Student: The binder covers a surface of strands, rich in arginines and dotted with aromatic rings, on a single-stranded DNA-binding protein from an unclassified Ruegeria.

The target is: MINATVTGRLGRDAELREHNGKPVLNMSIASRVGKDQTIWVSASFWGVRAERIAPMLTKGAAVAVVGAIDLLERDGRTYLRCDVRDVDILATAPAQDTKDAYAQ

The starting minibinder, our first template, is: SLLSWSENLVLFLDGIDEIIEEEGLELSEEYTDNFGMTMANLAVFEGVEITKEEFKDVAREYIKANKDSDDYFGVAIAVFDEIVAELKAQQ

Predicted starting complex, target first:
């Protein structure tokens, strides 16, 4: 087992789905790992806490996730998954339309 | 008989590549990579063995209908859920 902390920004709003009563929060994390290098990490966070935090996990949010890491190399590409045990929101994305919908 | 995340990922990426070729689709690497990784995560978490053909049988129409969607995580989850429901119906 490899356990790691992954930091990065969400490439899109985190997706909260419920299938057969099992909530899942899927995060696509763009992690910068060099000068101009980005690695995508597919992070999944299952359970009732996923429903509570989902509204704060919008595109551009900075996050840290902690969990088990798996990887695959296929056709010259590297694929990373994180089975998230805990997530921390480092910075929310800037709010665009908060005052009376559009006063910003 | 449960597959590892890596074995699941190869299976789902192969299935997606076949759907793309068979249907004449054009999908971004971001779409296909994240779709495959989402499927593999779910299969491992739920402890479900899915064959490539079981995946393709369900995924084909979802991907065709949603090839331009920004919500490809949601598409992958819907596909997974339907496959699991079908597998449970066979038990």
């Amino acid at each position: 087992m490899i356990n790691a902390t992954v930091t990065g920004r969400l490439g899109r709003d985190a997706e909260l789905r419920e299938h057969n009563g099992k909530p899942v929060l899927n995060m696509s994390i763009a992690s910068r790992v060099g000068k101009d290098q980005t690695i995508w990490v597919s992070a999944s966070f299952w359970g009732v806490r996923a429903e509570r935090i989902a509204p704060m996990l919008t595109k551009g949010a900075a996050v840290a996730v902690v969990g088990a890491i798996d990887l695959l190399e296929r056709d010259g590409r590297t694929y990373l998954r994180c089975d998230v045990r805990d997530v921390d929101i480092l910075a929310t994305a800037p709010a665009q339309d908060t005052k009376d919908a559009y006063a910003q | 008989s449960l597959l590892s995340w890596s074995e699941n990922l190869v299976l789902f990426l192969d299935g997606i590549d076949e759907i793309i070729e068979e249907e004449g689709l054009e999908l971004s690497e971001e779409y296909t990579d994240n779709f495959g990784m989402t499927m593999a995560n779910l299969a491992v978490f739920e402890g479900v063995e899915i064959t490539k053909e079981e995946f393709k049988d369900v995924a084909r129409e979802y991907i065709k209908a949603n090839k331009d969607s920004d919500d490809y995580f949601g598409v992958a989850i819907a596909v997974f859920d339907e496959i699991v429901a079908e597998l449970k119906a066979q038990q």

Tutor: Every structure and outcome here is computed, and none is confirmed by experiment.

Student: What do the binder edits E29W, D33V, D71H and I77L do together?

Tutor: Predicted affinity decreases sharply, and no reliable pose emerges. Losing three acids removes salt bridges from Glu29 and Asp33 to target Arg77, and from Asp71 to target Arg17, a plausible cause.

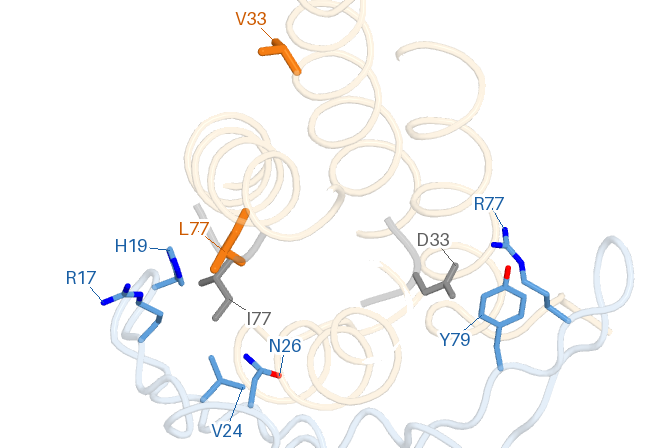
D33V and I77L overlaid on the earlier pose, with old side chains gray, new ones orange and target residues, including Arg17, Arg77 and Tyr79, blue. Dashes in these pictures mark polar contacts in a single prediction; the discussion ignores those that don't recur across predictions.

Student: And D81E, in helix 4?

Tutor: The modelled interface improves greatly. Asp81 only grazes target His19, whereas Glu81 packs against it and hydrogen-bonds to both it and the target's Asn20 backbone, probably thanks to its longer reach. This becomes the template.

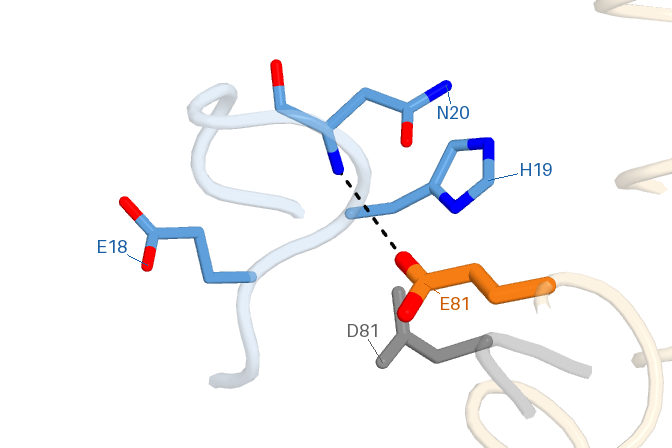
D81E beside target His19 and Asn20.

Student: What about S6I, M37Q, F45H and G74E?

Tutor: They are predicted to weaken binding substantially. Position 6 shifts from target Leu72 to Leu71, and Gln37 loses methionine's contact with target Ser42. His45 gains a hydrogen bond to target Trp46, but binder Glu46 loses one to target His19. No single edit can be blamed.

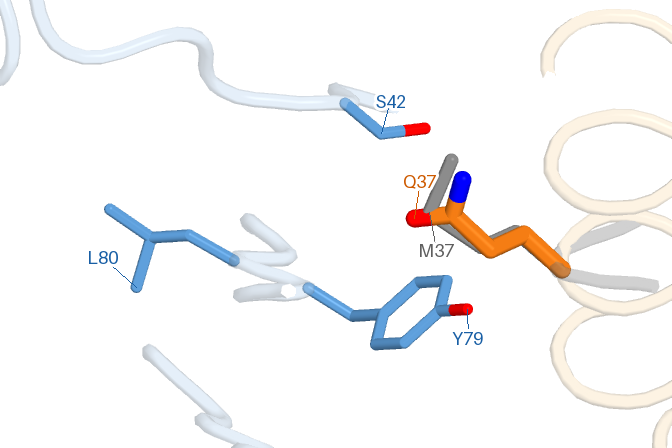
M37Q near target Ser42 and Tyr79.

Student: How do W5D, S6W, V44L and E46T fare?

Tutor: This candidate is computed to be highly unfavorable, with no dependable placement. It gives up Trp5, which lies against target Asp70, Leu71, Tyr79 and Arg81, and Glu46, a partner of target His19. Either loss could matter.

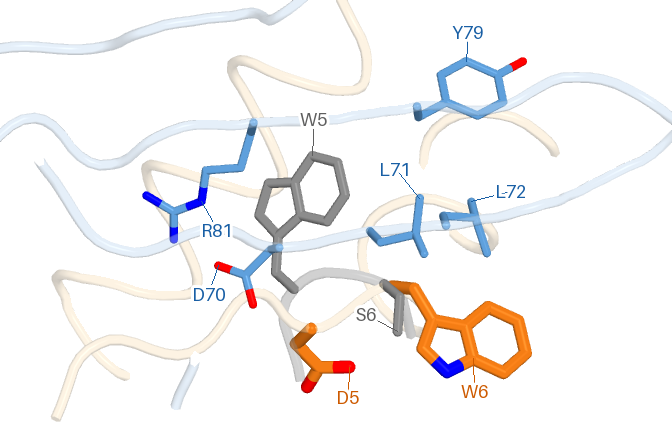
W5D and S6W on the earlier pose, near target Asp70, Leu72 and Tyr79.

Student: What does I77Y do in helix 4?

Tutor: It is predicted to destabilize the complex markedly. Ile77 touches target Arg17 and His19; tyrosine keeps Arg17 but trades His19 for Val24 and a hydrogen bond to Asn26. Binder Tyr72 loses its own bond to Asn26, and binder Leu42 and Phe73 lose packing, suggesting that the ring disturbs the surrounding fit.

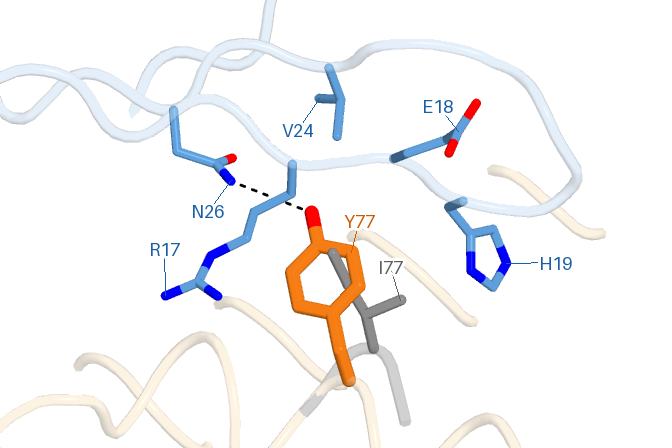
I77Y among target Arg17, His19, Val24 and Asn26.

Student: And E46N, in helix 2?

Tutor: Predicted affinity decreases steeply. Both side chains hydrogen-bond to target His19, so the contacts do not explain it.

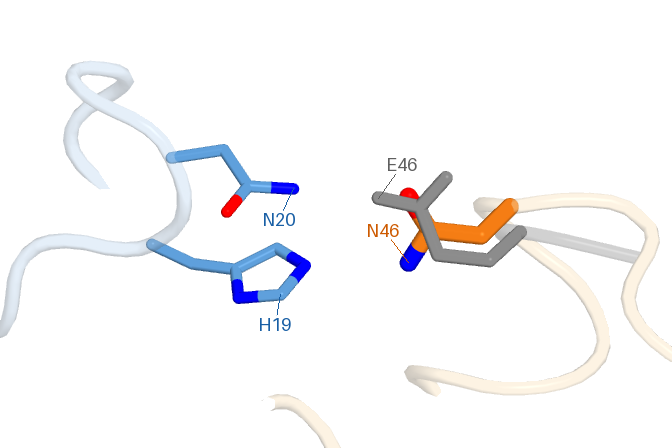
E46N near target His19 and Asn20.

Student: What comes of W5E, D14W, F73K and G74W?

Tutor: The modelled interface deteriorates severely, leaving the binder's position uncertain. The edits remove the Trp5 ring, Asp14's salt bridge to target Arg74, and Phe73's packing across target Glu15, Arg17, Val24 and Asn26.

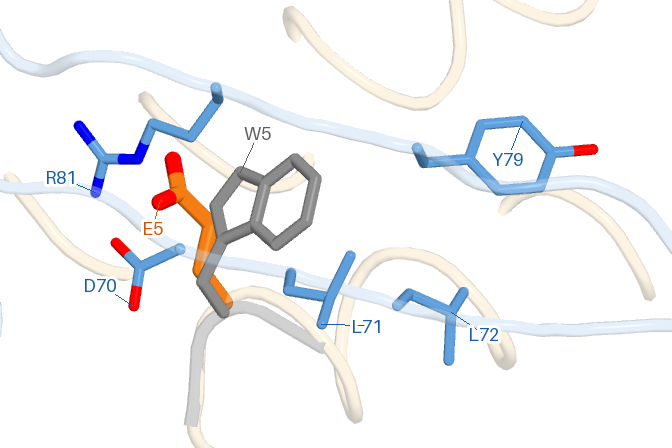
W5E on the earlier pose, near target Asp70, Tyr79 and Arg81.

Student: How about F45Y, in helix 2?

Tutor: It is predicted to strengthen binding, and joins Glu81 in the template. Either ring rests against target Trp46. The added hydroxyl may suit the polar surroundings, though no new contact establishes that here.

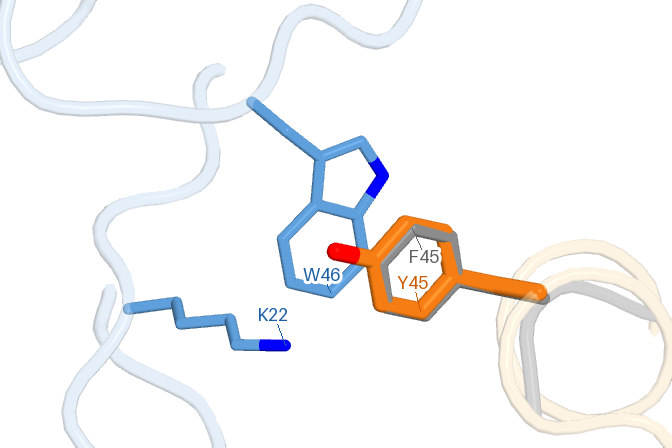
F45Y beside target Lys22 and Trp46.

Student: What does I77Y do on this template?

Tutor: It is computed to be strongly unfavorable. Tyrosine again reaches target Asn26 and leaves His19. Despite gains elsewhere, binder Glu30 loses its salt bridge to target Arg12, and binder Asp33 its hydrogen bond to target Tyr79.

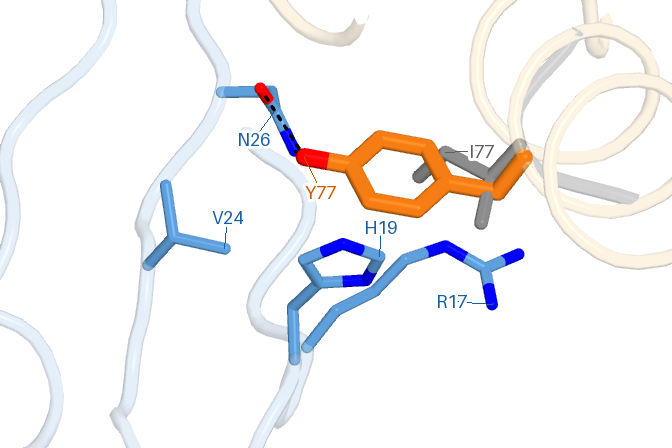
I77Y near target His19 and Asn26, with the old binder overlaid on the new pose.

Student: And F80Y, in helix 4?

Tutor: Predicted affinity decreases. Both rings contact target His19, but binder Ile77 loses that histidine and binder Glu81 loses the target's Asn20 backbone. The hydroxyl may unsettle this cluster.

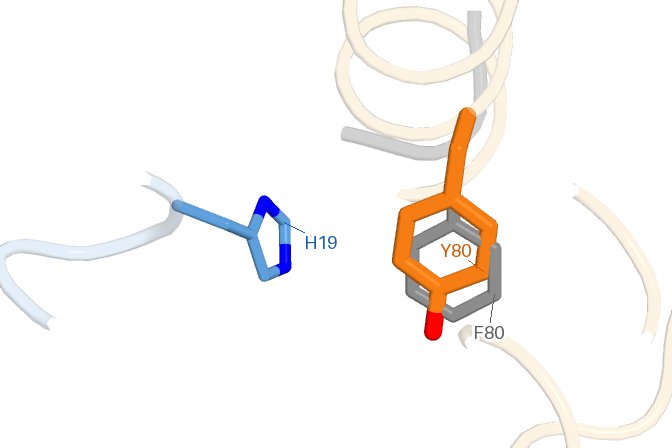
F80Y beside target His19.

Student: What happens with W5Q, in helix 1?

Tutor: It is predicted to weaken binding drastically, and no trustworthy pose remains. This isolates Trp5: glutamine probably cannot replace the broad ring spanning target Asp70, Leu71, Tyr79 and Arg81.

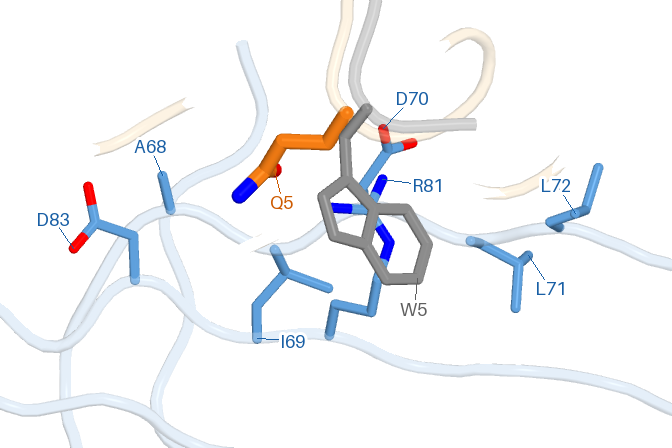
W5Q near target Asp70, Leu71 and Arg81.

Student: And W5F, D33F, L42V and Y45E?

Tutor: They are predicted to destabilize the complex severely, with no clear docking. Position 5 shrinks, Asp33's bonds to target Arg77 and Tyr79 are forfeited, and both residues covering target Trp46 change. Their effects cannot be separated.

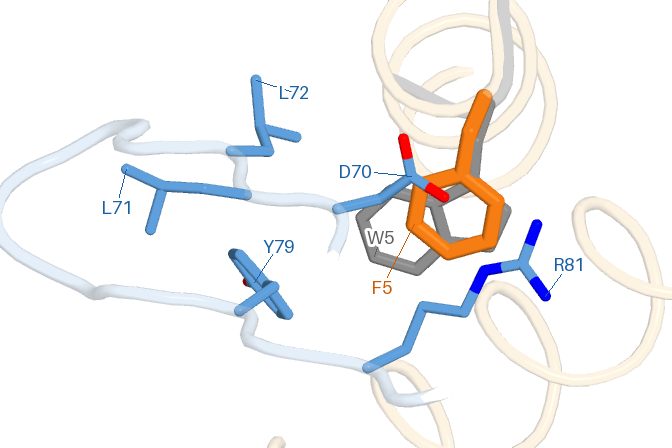
W5F on the earlier pose, near target Leu71, Tyr79 and Arg81.

Student: What does E46H do?

Tutor: The modelled interface deteriorates greatly. His46 still hydrogen-bonds to target His19 and adds packing, but binder Tyr72 loses target Glu15, and binder Glu81 loses target Asn20. Taken with E46N, this suggests that glutamate's charge or shape matters beyond the hydrogen bond.

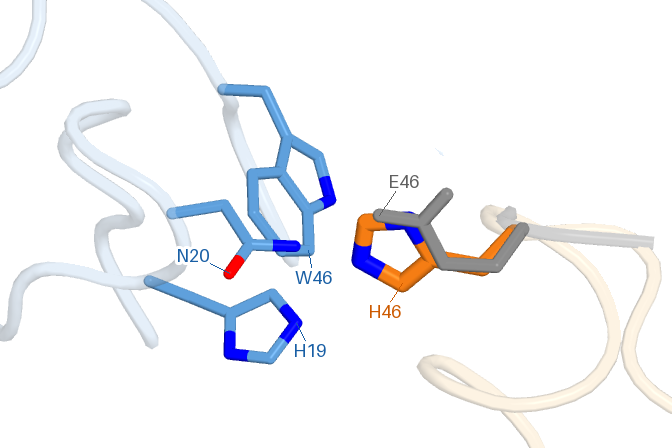
E46H near target His19, Asn20 and Trp46.

Student: What about V10E, F73Y, I77Y and E81D?

Tutor: Predicted affinity increases, making this candidate the template. Tyr77 now keeps target His19 while touching Arg17 and Val24 and hydrogen-bonding to Asn26. Glu10 retains target Leu72, and Tyr73 retains target Glu15 and Asn26 but leaves Arg17 and Val24. The restored Asp81 bonds to target His19 without reaching Asn20. The neighboring edits may help Tyr77 fit, but none can be credited alone.

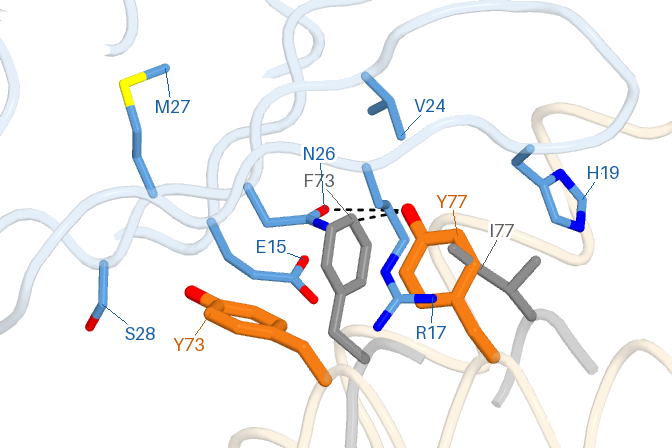
F73Y and I77Y over target Glu15, Arg17, His19, Val24 and Asn26.

Student: How do S6R, D33H, N41T and Y77E fare?

Tutor: Together they are computed to be very unfavorable. Arg6 gains a salt bridge to target Asp70, but binder positions 29 and 33 lose theirs to target Arg77. Thr41 lacks asparagine's hydrogen bonds to target Ser42 and Ser44, and Glu77 keeps only target His19. These losses seem to outweigh the gains.

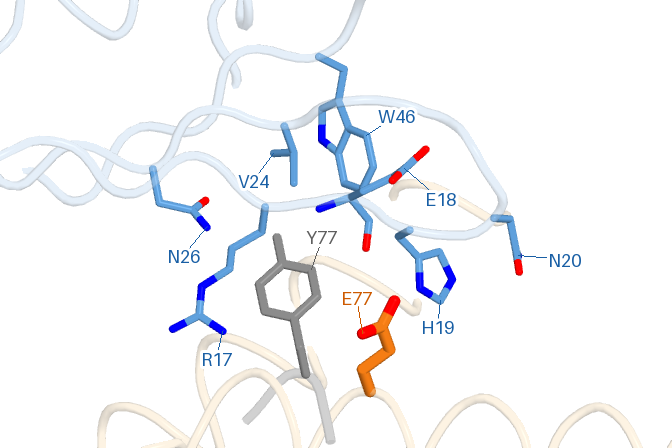
Y77E near target Arg17, His19, Val24 and Asn26.

Student: And Y73A?

Tutor: It is predicted to weaken binding. Tyrosine lies against target Glu15 and Asn26, while alanine scarcely reaches Glu15 and Arg17, so a methyl group probably covers too little surface.

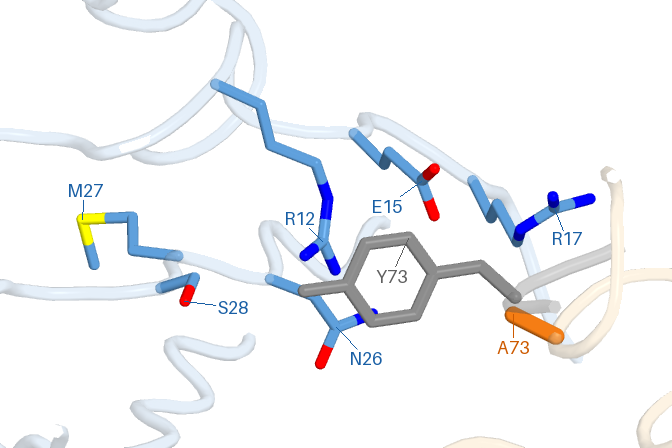
Y73A near target Glu15, Arg17 and Asn26.

Student: Which design comes out best overall?

Tutor: The one differing from the start by V10E, F45Y, F73Y and I77Y, with position 81 back to aspartate. Its interface is confidently modelled, and its predicted affinity is far above the starting design's.

Its sequence is: SLLSWSENLELFLDGIDEIIEEEGLELSEEYTDNFGMTMANLAVYEGVEITKEEFKDVAREYIKANKDSDDYYGVAYAVFDEIVAELKAQQ

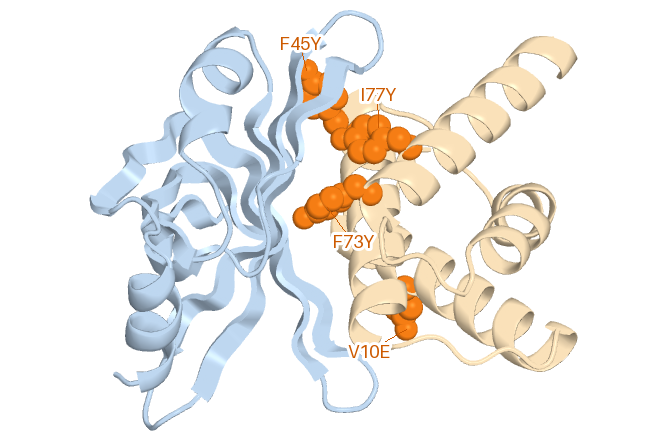
The final complex, with the target pale blue, the binder pale orange and side chains that differ from the start as orange spheres.

Student: So what does this target want from a binder?

Tutor: The predictions favor broad rings on the strands and acids facing the arginines. The binder's Trp5 has the clearest support among the rings, with Tyr45 against target Trp46 and an aromatic at 73 over target Glu15 and Asn26. The favored designs also keep binder Asp14 and Asp17 facing target Arg74, binder Glu29 and Asp33 facing target Arg77, and binder Met37 and Asn41 near target Ser42, although no single edit tests these.

Around target His19, the predictions prefer binder Glu46 and Phe80. Glutamate is favored over aspartate at 81 alongside Ile77, while Tyr77 is favored only in the company of Glu10, Tyr73 and Asp81. They argue against a polar replacement for Trp5, asparagine or histidine at 46, alanine at 73, tyrosine at 80, and introducing Tyr77 alone.